The target is a virion structural protein from an unclassified Caudoviricetes virus: MLQKKQEVILKQTLAVNALKGRSRIVLGNEGDKFSVVAPHENLAGYYYMRGTNPECPPMSVLHFTEVVA

The starting design is a 94-residue minibinder: SKEKEIEKILEKLQEKYVKGESPKEVIEELKKELKNKFGDEDIDFGEGEPESPPTPSFAQYFSFYLDAGKPPIEEKEKKDYMKVLVKQLLDLVN

Backbone model:
């Protein structure tokens, strides 16, 4: 569905759940651009994404429904 | 430093996963390493509730890192993914 190097825009802010009372890690903010790296081999609809927001992780795994192509 | 120890742990565990160790075994090894080296008590990494997709638990996010050790993910991408976990685990042990 998504192609390698395709640029996508995050629909809404996403975060990883807190670990032992620590702050959530924000994976990206609404409107952030990501570039598709590869599909996840076992989880349908998920893709490894390279992020562009320096305040957020440089790599994430996102579901195609969370982005706009 | 604690950061370098965590990096070594994550690299070692990813290699074990790539060589065939199950995700459950690797997660338990992570818990043991954190307890042995930093004194933290083991906690279920998936205890967030309720979770909305695609908001992963730490355990799910960690398993994505393990999978990033396999093709087609390249070395630069593996290292970038590892940085996220290093930051989270540093916050945990500090």

The site consists mostly of strands and loops. On the target, Val16, Ile25, Leu27, Tyr48, Met59 and Val61 offer nonpolar surface, with Arg50 supplying a positive charge and loops presenting Leu19 and His40. The binder meets them with its third and fourth helices and neighboring loops. Every structure and binding effect here comes from computation, not measurement.

The first mutant carries p.Gln88Leu, in the binder's fourth helix, where glutamine rests against target Ile25. Here's what the change is predicted to do: it leaves affinity about the same. Leucine keeps that contact and reaches target Val16 and Ala18, but the extra nonpolar contact apparently buys little. The starting design remains the current lead.

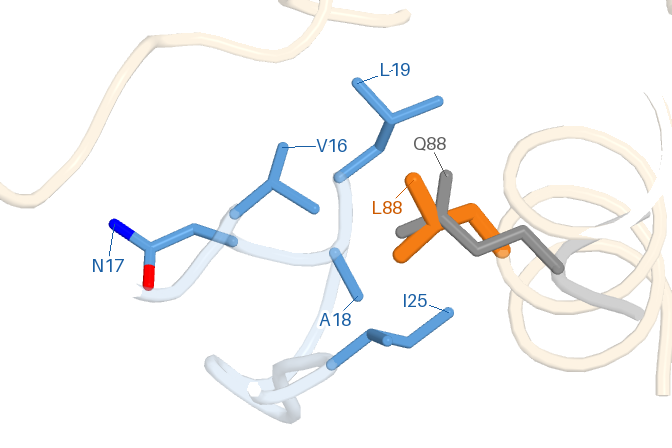
The p.Gln88Leu change near target Val16, Ala18 and Ile25, with the old side chain gray, the new one orange and target residues blue. These views use one predicted model apiece and draw its polar contacts as dashes; the text follows the consensus of the predictions, so the two can differ.

Next, p.Pro54Asn and p.Pro56Gln alter a binder loop. Pro54 touches target Leu14, and Pro56 makes a backbone hydrogen bond with target Asn17. On a quick computational pass, the pair seems to help binding, and it becomes the current lead. Both new residues form backbone hydrogen bonds with target Ala15. Asn54 also bonds to target Gln12, while Gln56 keeps the Asn17 bond and reaches target Val16 and Val61. Proline lacks a backbone NH, so replacing it plausibly lets the loop pair with the target's strand, though neither change is tested alone.

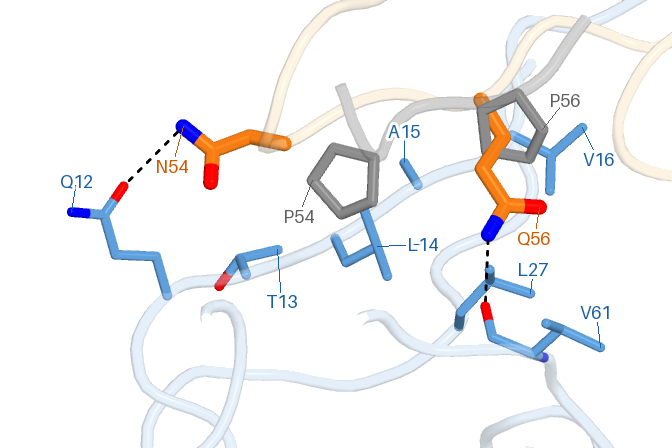
The p.Pro54Asn and p.Pro56Gln changes beside target Gln12, Ala15, Val16 and Val61.

The next mutant combines p.Asp44Gln and p.Phe64Leu. The binder's loop residue Asp44 only grazes target Leu19, whereas Phe64, in the third helix, nestles among target His40, Leu43, Tyr46 and Val61. Following these changes, the target is predicted to be bound far worse than by the current lead. No reliable binding arrangement emerges, and the pair is dropped. Losing the well-surrounded ring is the likelier cause, but that is an inference.

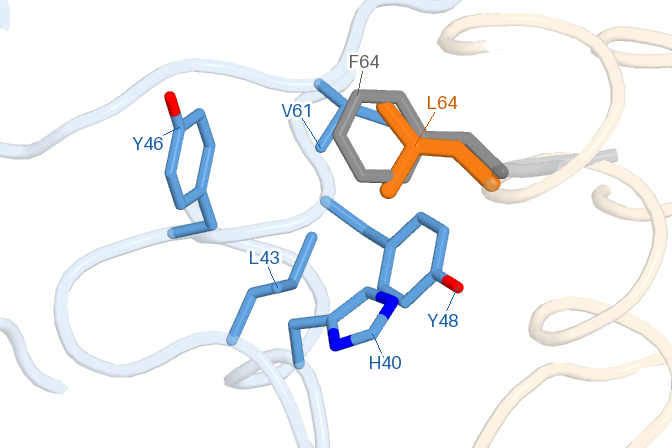
The p.Phe64Leu change among target His40, Leu43, Tyr46, Tyr48 and Val61.

In the same helix, p.Ala68Ile enlarges a residue that touches target Tyr48 and hydrogen-bonds to it through the backbone. The computed effect on binding is essentially null. Isoleucine keeps both interactions and finds no new partner, so alanine stays.

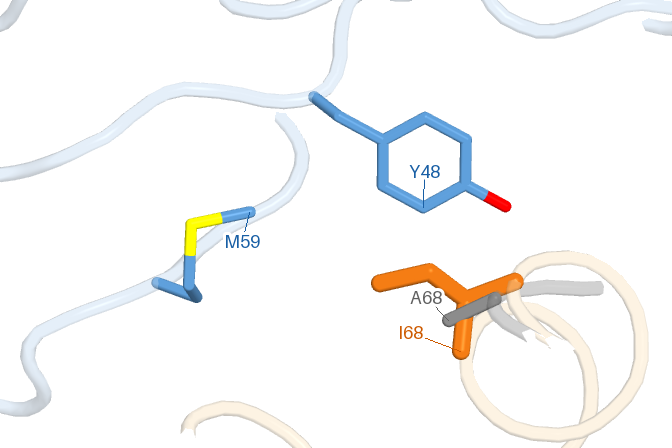
The p.Ala68Ile change next to target Tyr48 and Met59.

The same alanine is replaced by p.Ala68Met, together with p.Leu89Val at a fourth-helix residue that scarcely reaches target Leu19. The expected effect is that binding gets neither stronger nor weaker. Met68 still lies against target Tyr48 but loses the hydrogen bond, and Val89 makes no lasting contact. These losses seem tolerated, but neither change is kept.

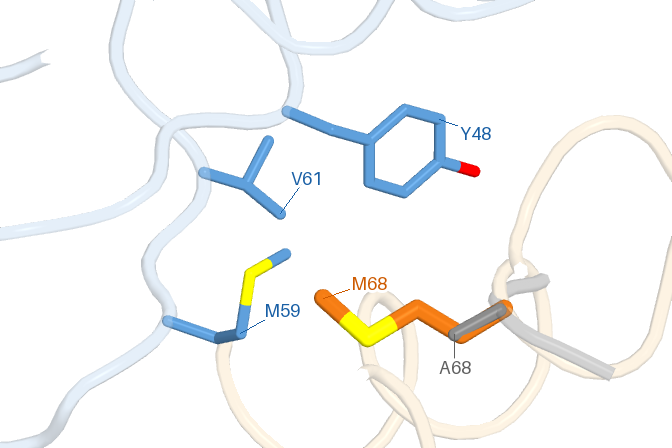
The p.Ala68Met change near target Tyr48, Met59 and Val61.

With p.Tyr81Leu, the binder's fourth helix gives up a ring that lies against target Tyr48 and Met59. This variant is predicted to show much stronger binding, and it becomes the current lead. Leucine holds both contacts and adds target Ser60. Elsewhere, binder Glu51 gains a hydrogen bond to target Tyr46, and binder Asp80 meets target Met59. A smaller hydrophobic side chain probably lets the surfaces settle together more closely.

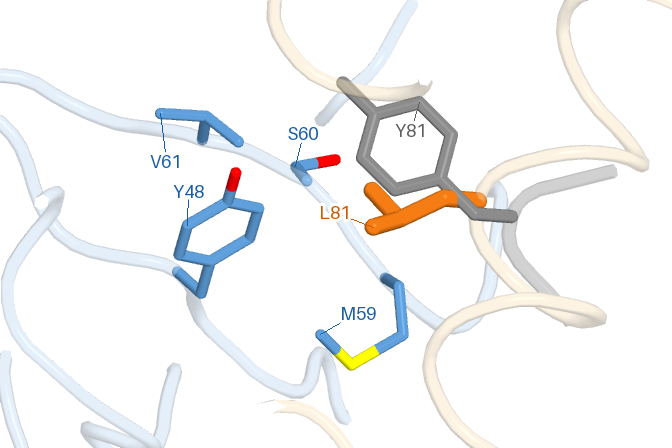
The p.Tyr81Leu change among target Tyr48, Met59, Ser60 and Val61.

Another mutant pairs p.Glu41Gln, at a loop residue just brushing target Lys20, with p.Asp67Pro, at a third-helix residue hydrogen-bonded to target His40. Here's what the pair does in the model: it lowers affinity sharply. Gln41 remains marginal, while Pro67 loses His40 and binder Glu51 loses target Tyr46. Proline may both remove a useful polar contact and distort the helix, though its share is not isolated. Both changes are discarded.

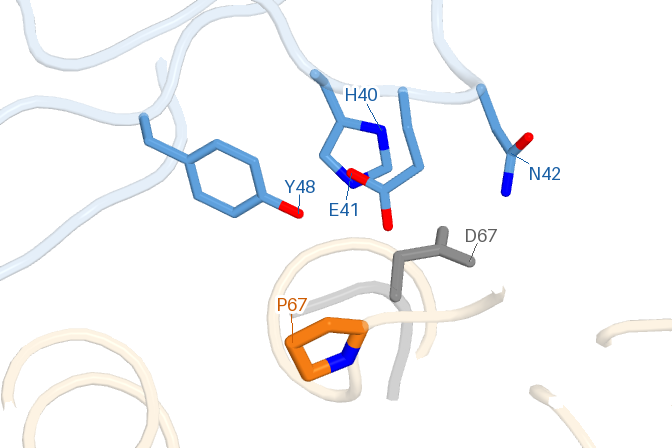
The p.Asp67Pro change near target His40, Glu41 and Tyr48.

Then p.Leu81Glu puts a charge where the binder's leucine contacts target Tyr48, Met59 and Ser60. At a glance, the prediction is that it badly hurts binding. Glutamate retains only Met59. Burying a carboxylate against this largely nonpolar patch is probably costly, and leucine stays.

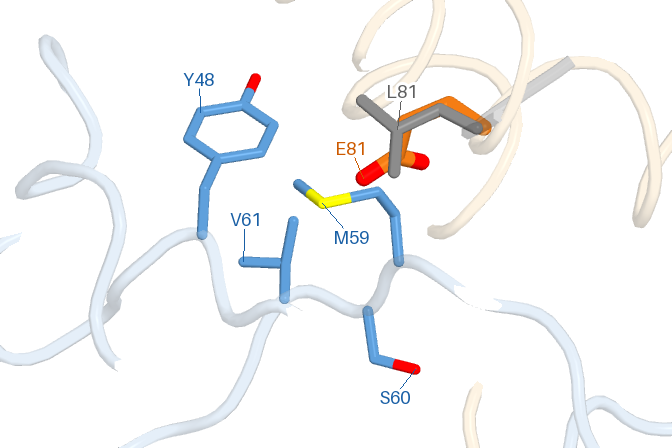
The p.Leu81Glu change beside target Tyr48, Met59 and Ser60.

In the loop between the binder's third and fourth helices, p.Pro71Gln replaces a residue that hardly meets target Glu41. Following this change, the target is expected to be bound better, and the mutant becomes the current lead. Glutamine hydrogen-bonds to the backbone of target Pro39 and Glu41. Its long, polar side chain seems to satisfy groups that proline could not.

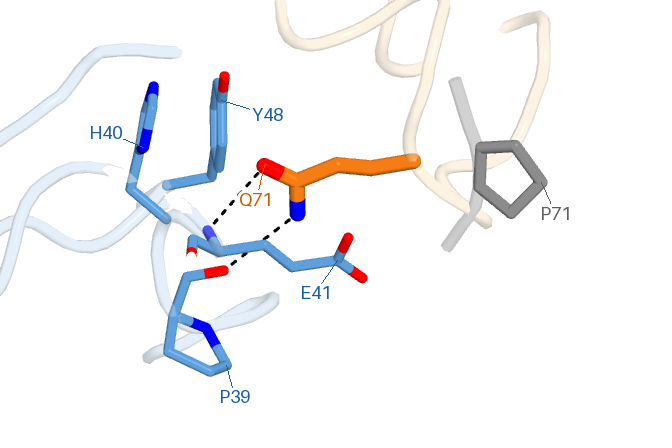
The p.Pro71Gln change near target Pro39, His40 and Glu41.

Next come p.Thr55Val, at a loop residue touching target Asn17, and p.Ala68Leu, at the alanine against target Tyr48. Their computed effect on binding is unfavorable. The binder shifts: Val55 moves to target Leu19, Leu68 keeps Tyr48, and binder Gln71 loses its bond to target Pro39. The shift may be the cost, but it cannot be assigned to either change, and neither is kept.

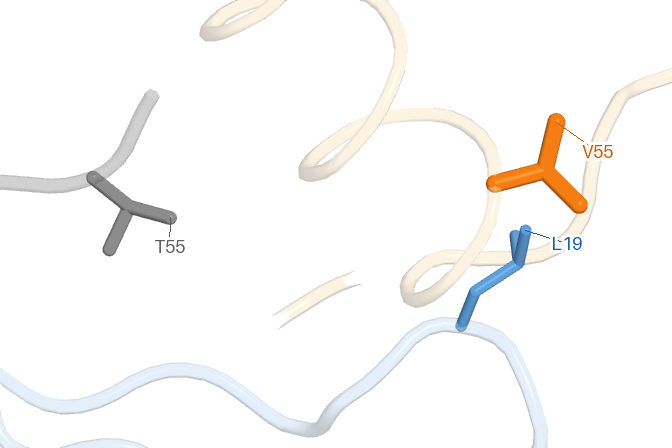
The p.Thr55Val change near target Leu19, with the old binder laid onto the new pose.

The p.Ala68Leu change returns with p.Ile43Leu, at a loop residue only skimming target Leu19. The likely effect, by prediction, is that binding gets weaker. Binder Leu43 now contacts target Leu19 and Lys20, but the binder shifts again and its Phe64 loses target Leu43. Leu68 is common to both shifted mutants, which makes it a suspect, although isoleucine was tolerated there. The current lead stands.

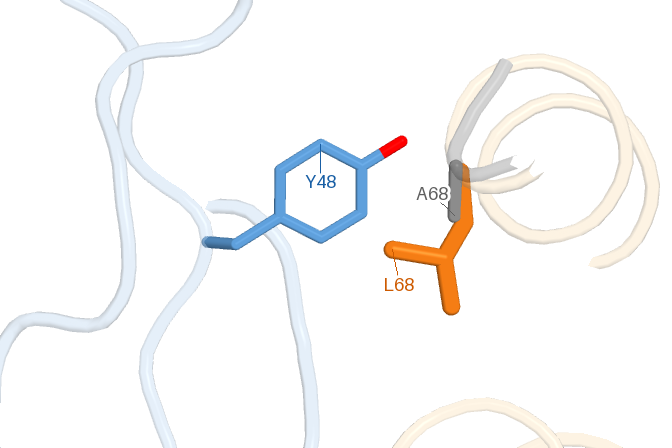
The p.Ala68Leu change against target Tyr48.

In the binder's third helix, p.Tyr61Phe removes the hydroxyl from a ring lying on target Val16 and Leu27. This variant is modelled as binding more strongly, and it becomes the current lead. Phenylalanine keeps both contacts and adds target Ser60, while binder Asp91 gains a hydrogen bond to the backbone of target Ser23. A wholly nonpolar ring probably suits this patch better.

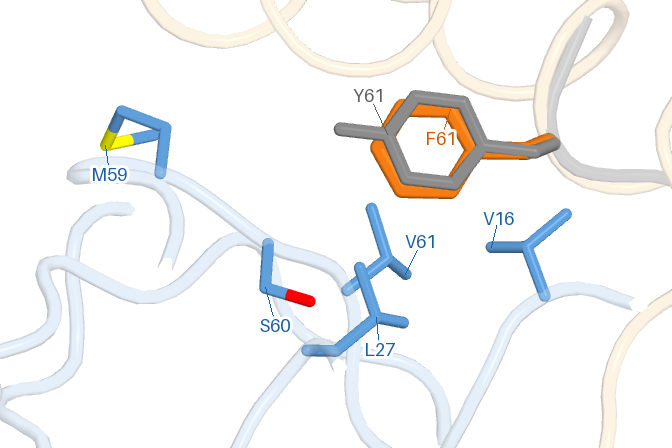
The p.Tyr61Phe change among target Val16, Leu27 and Ser60.

The following mutant joins p.Phe58Ile, where a third-helix ring covers target Leu19, to p.Ile73Phe, where a loop residue leans on target Tyr48. Here's what they are computed to do: they lower affinity greatly. Phe73 adds target Val37 and Ala38, but Ile58 trades Leu19 for target Ala18, and binder Phe45 also leaves Leu19. Lost aromatic cover or crowding at position 73 could be responsible, and both changes are dropped.

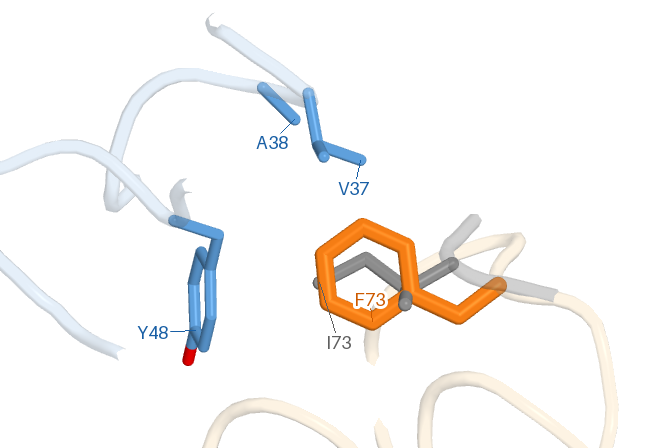
The p.Ile73Phe change near target Val37, Ala38 and Tyr48.

With p.Leu89Pro, the fourth helix changes at a residue that has only slight contact with target Leu19. A quick look at the prediction suggests that it hurts binding. Proline's contact is just as slight, so the contacts do not explain the result. Strain in the helix might, and leucine is retained.

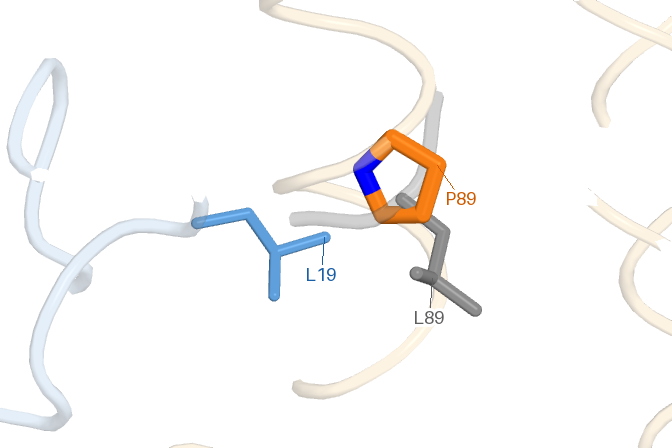
The p.Leu89Pro change near target Leu19.

Also in that helix are p.Asp80Phe and p.Val84Leu. Binder Asp80 forms a salt bridge with target Arg50, and Val84 sits on target Leu27 and Pro57. Following these changes, the target is predicted to be bound far worse. Phe80 touches target Pro57, Pro58 and Met59 but cannot form the bridge, and Leu84 loses both of valine's partners. Lost charge pairing and excess bulk may each contribute, so neither change goes forward.

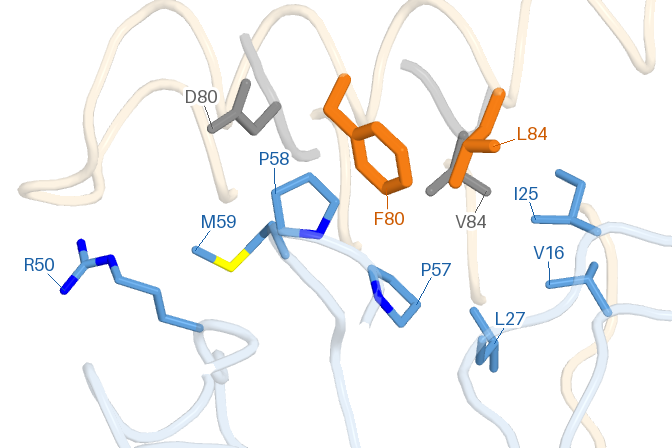
The p.Asp80Phe and p.Val84Leu changes near target Leu27, Arg50, Pro57 and Met59.

Then p.Ala68Gly removes the binder's methyl group from against target Tyr48. The modelled effect on binding is unfavorable. The backbone hydrogen bond survives, but the packing goes, as do binder Gln71's bonds to target Pro39 and Glu41. Glycine may leave a gap and loosen the helix, so alanine stays.

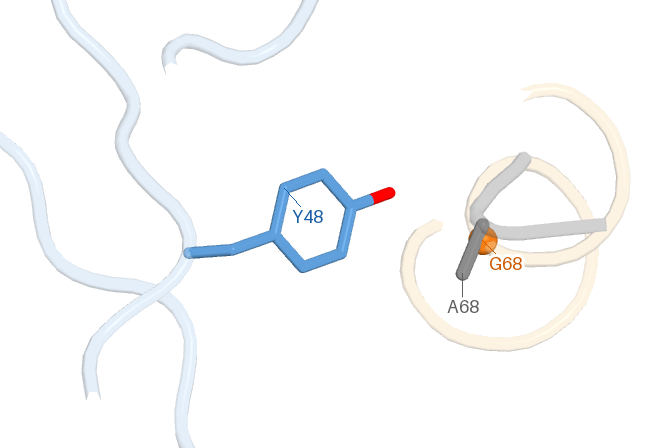
The p.Ala68Gly change beside target Tyr48.

Near the end of the fourth helix, p.Asp91Glu lengthens a residue that touches target Arg22 and bonds to the backbone of target Ser23. The expected effect is that binding stays about as strong. Glutamate keeps both interactions and adds a backbone hydrogen bond to Arg22. Either acid seems to fit, and the current lead is unchanged.

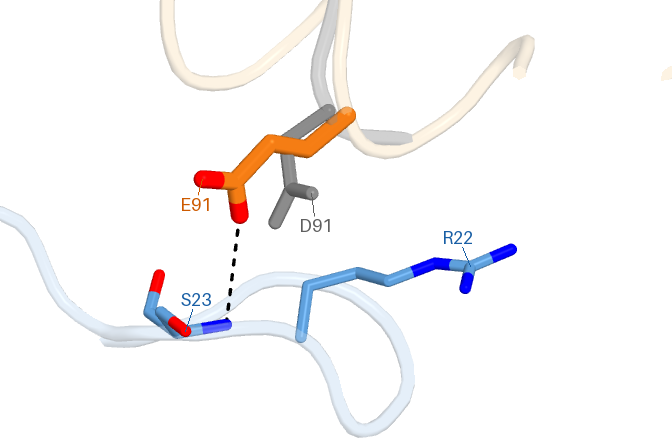
The p.Asp91Glu change beside target Arg22 and Ser23.

At the helix's other end, p.Glu77Pro replaces a residue that lies on target Val37 and Met59 and forms a salt bridge with target Arg50. This variant is predicted to show much weaker binding than the current lead. Proline keeps the nonpolar contacts but loses the bridge, and binder Leu81 slips from target Ser60. The missing charge and a disturbed helix are both plausible causes, and the change is not kept.

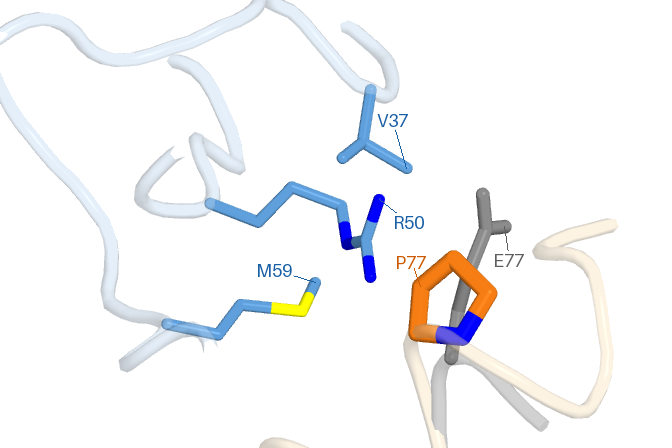
The p.Glu77Pro change near target Val37, Arg50 and Met59.

The best design overall carries p.Pro54Asn, p.Pro56Gln, p.Tyr61Phe, p.Pro71Gln and p.Tyr81Leu, and is predicted to bind far better than the starting design: SKEKEIEKILEKLQEKYVKGESPKEVIEELKKELKNKFGDEDIDFGEGEPESPNTQSFAQFFSFYLDAGKQPIEEKEKKDLMKVLVKQLLDLVN

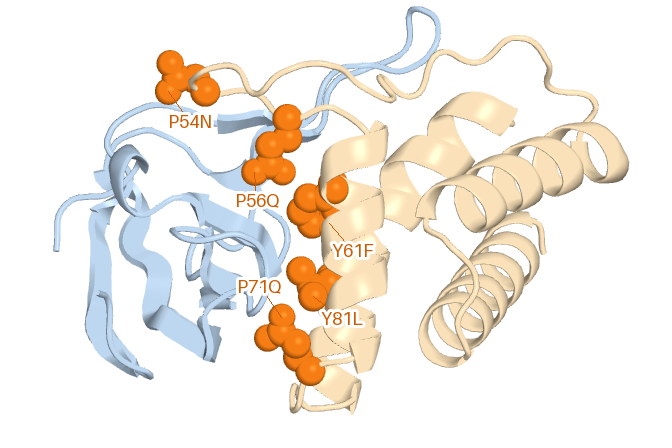
The final complex, with the target pale blue, the binder pale orange and side chains that differ from the start as orange spheres.

Against this target, the predictions favor well-fitted hydrophobic side chains at the center: leucine at binder position 81 against target Tyr48 and Met59, and phenylalanine at 61 on target Val16 and Leu27. Binder Phe58, Phe64 and Val84 also look worth keeping, though they were changed only in pairs. Alanine suffices at binder position 68.

Around that center, the predictions favor polar partners: binder Asn54 and Gln56 along the target's Ala15 strand, Gln71 at the backbone of target Pro39 and Glu41, Asp67 at target His40, and the acids at binder positions 77 and 80 facing target Arg50. They disfavor a charge at binder position 81, glycine at 68 and new prolines in the binding helices, and they give no automatic reward for extra bulk or extra contacts.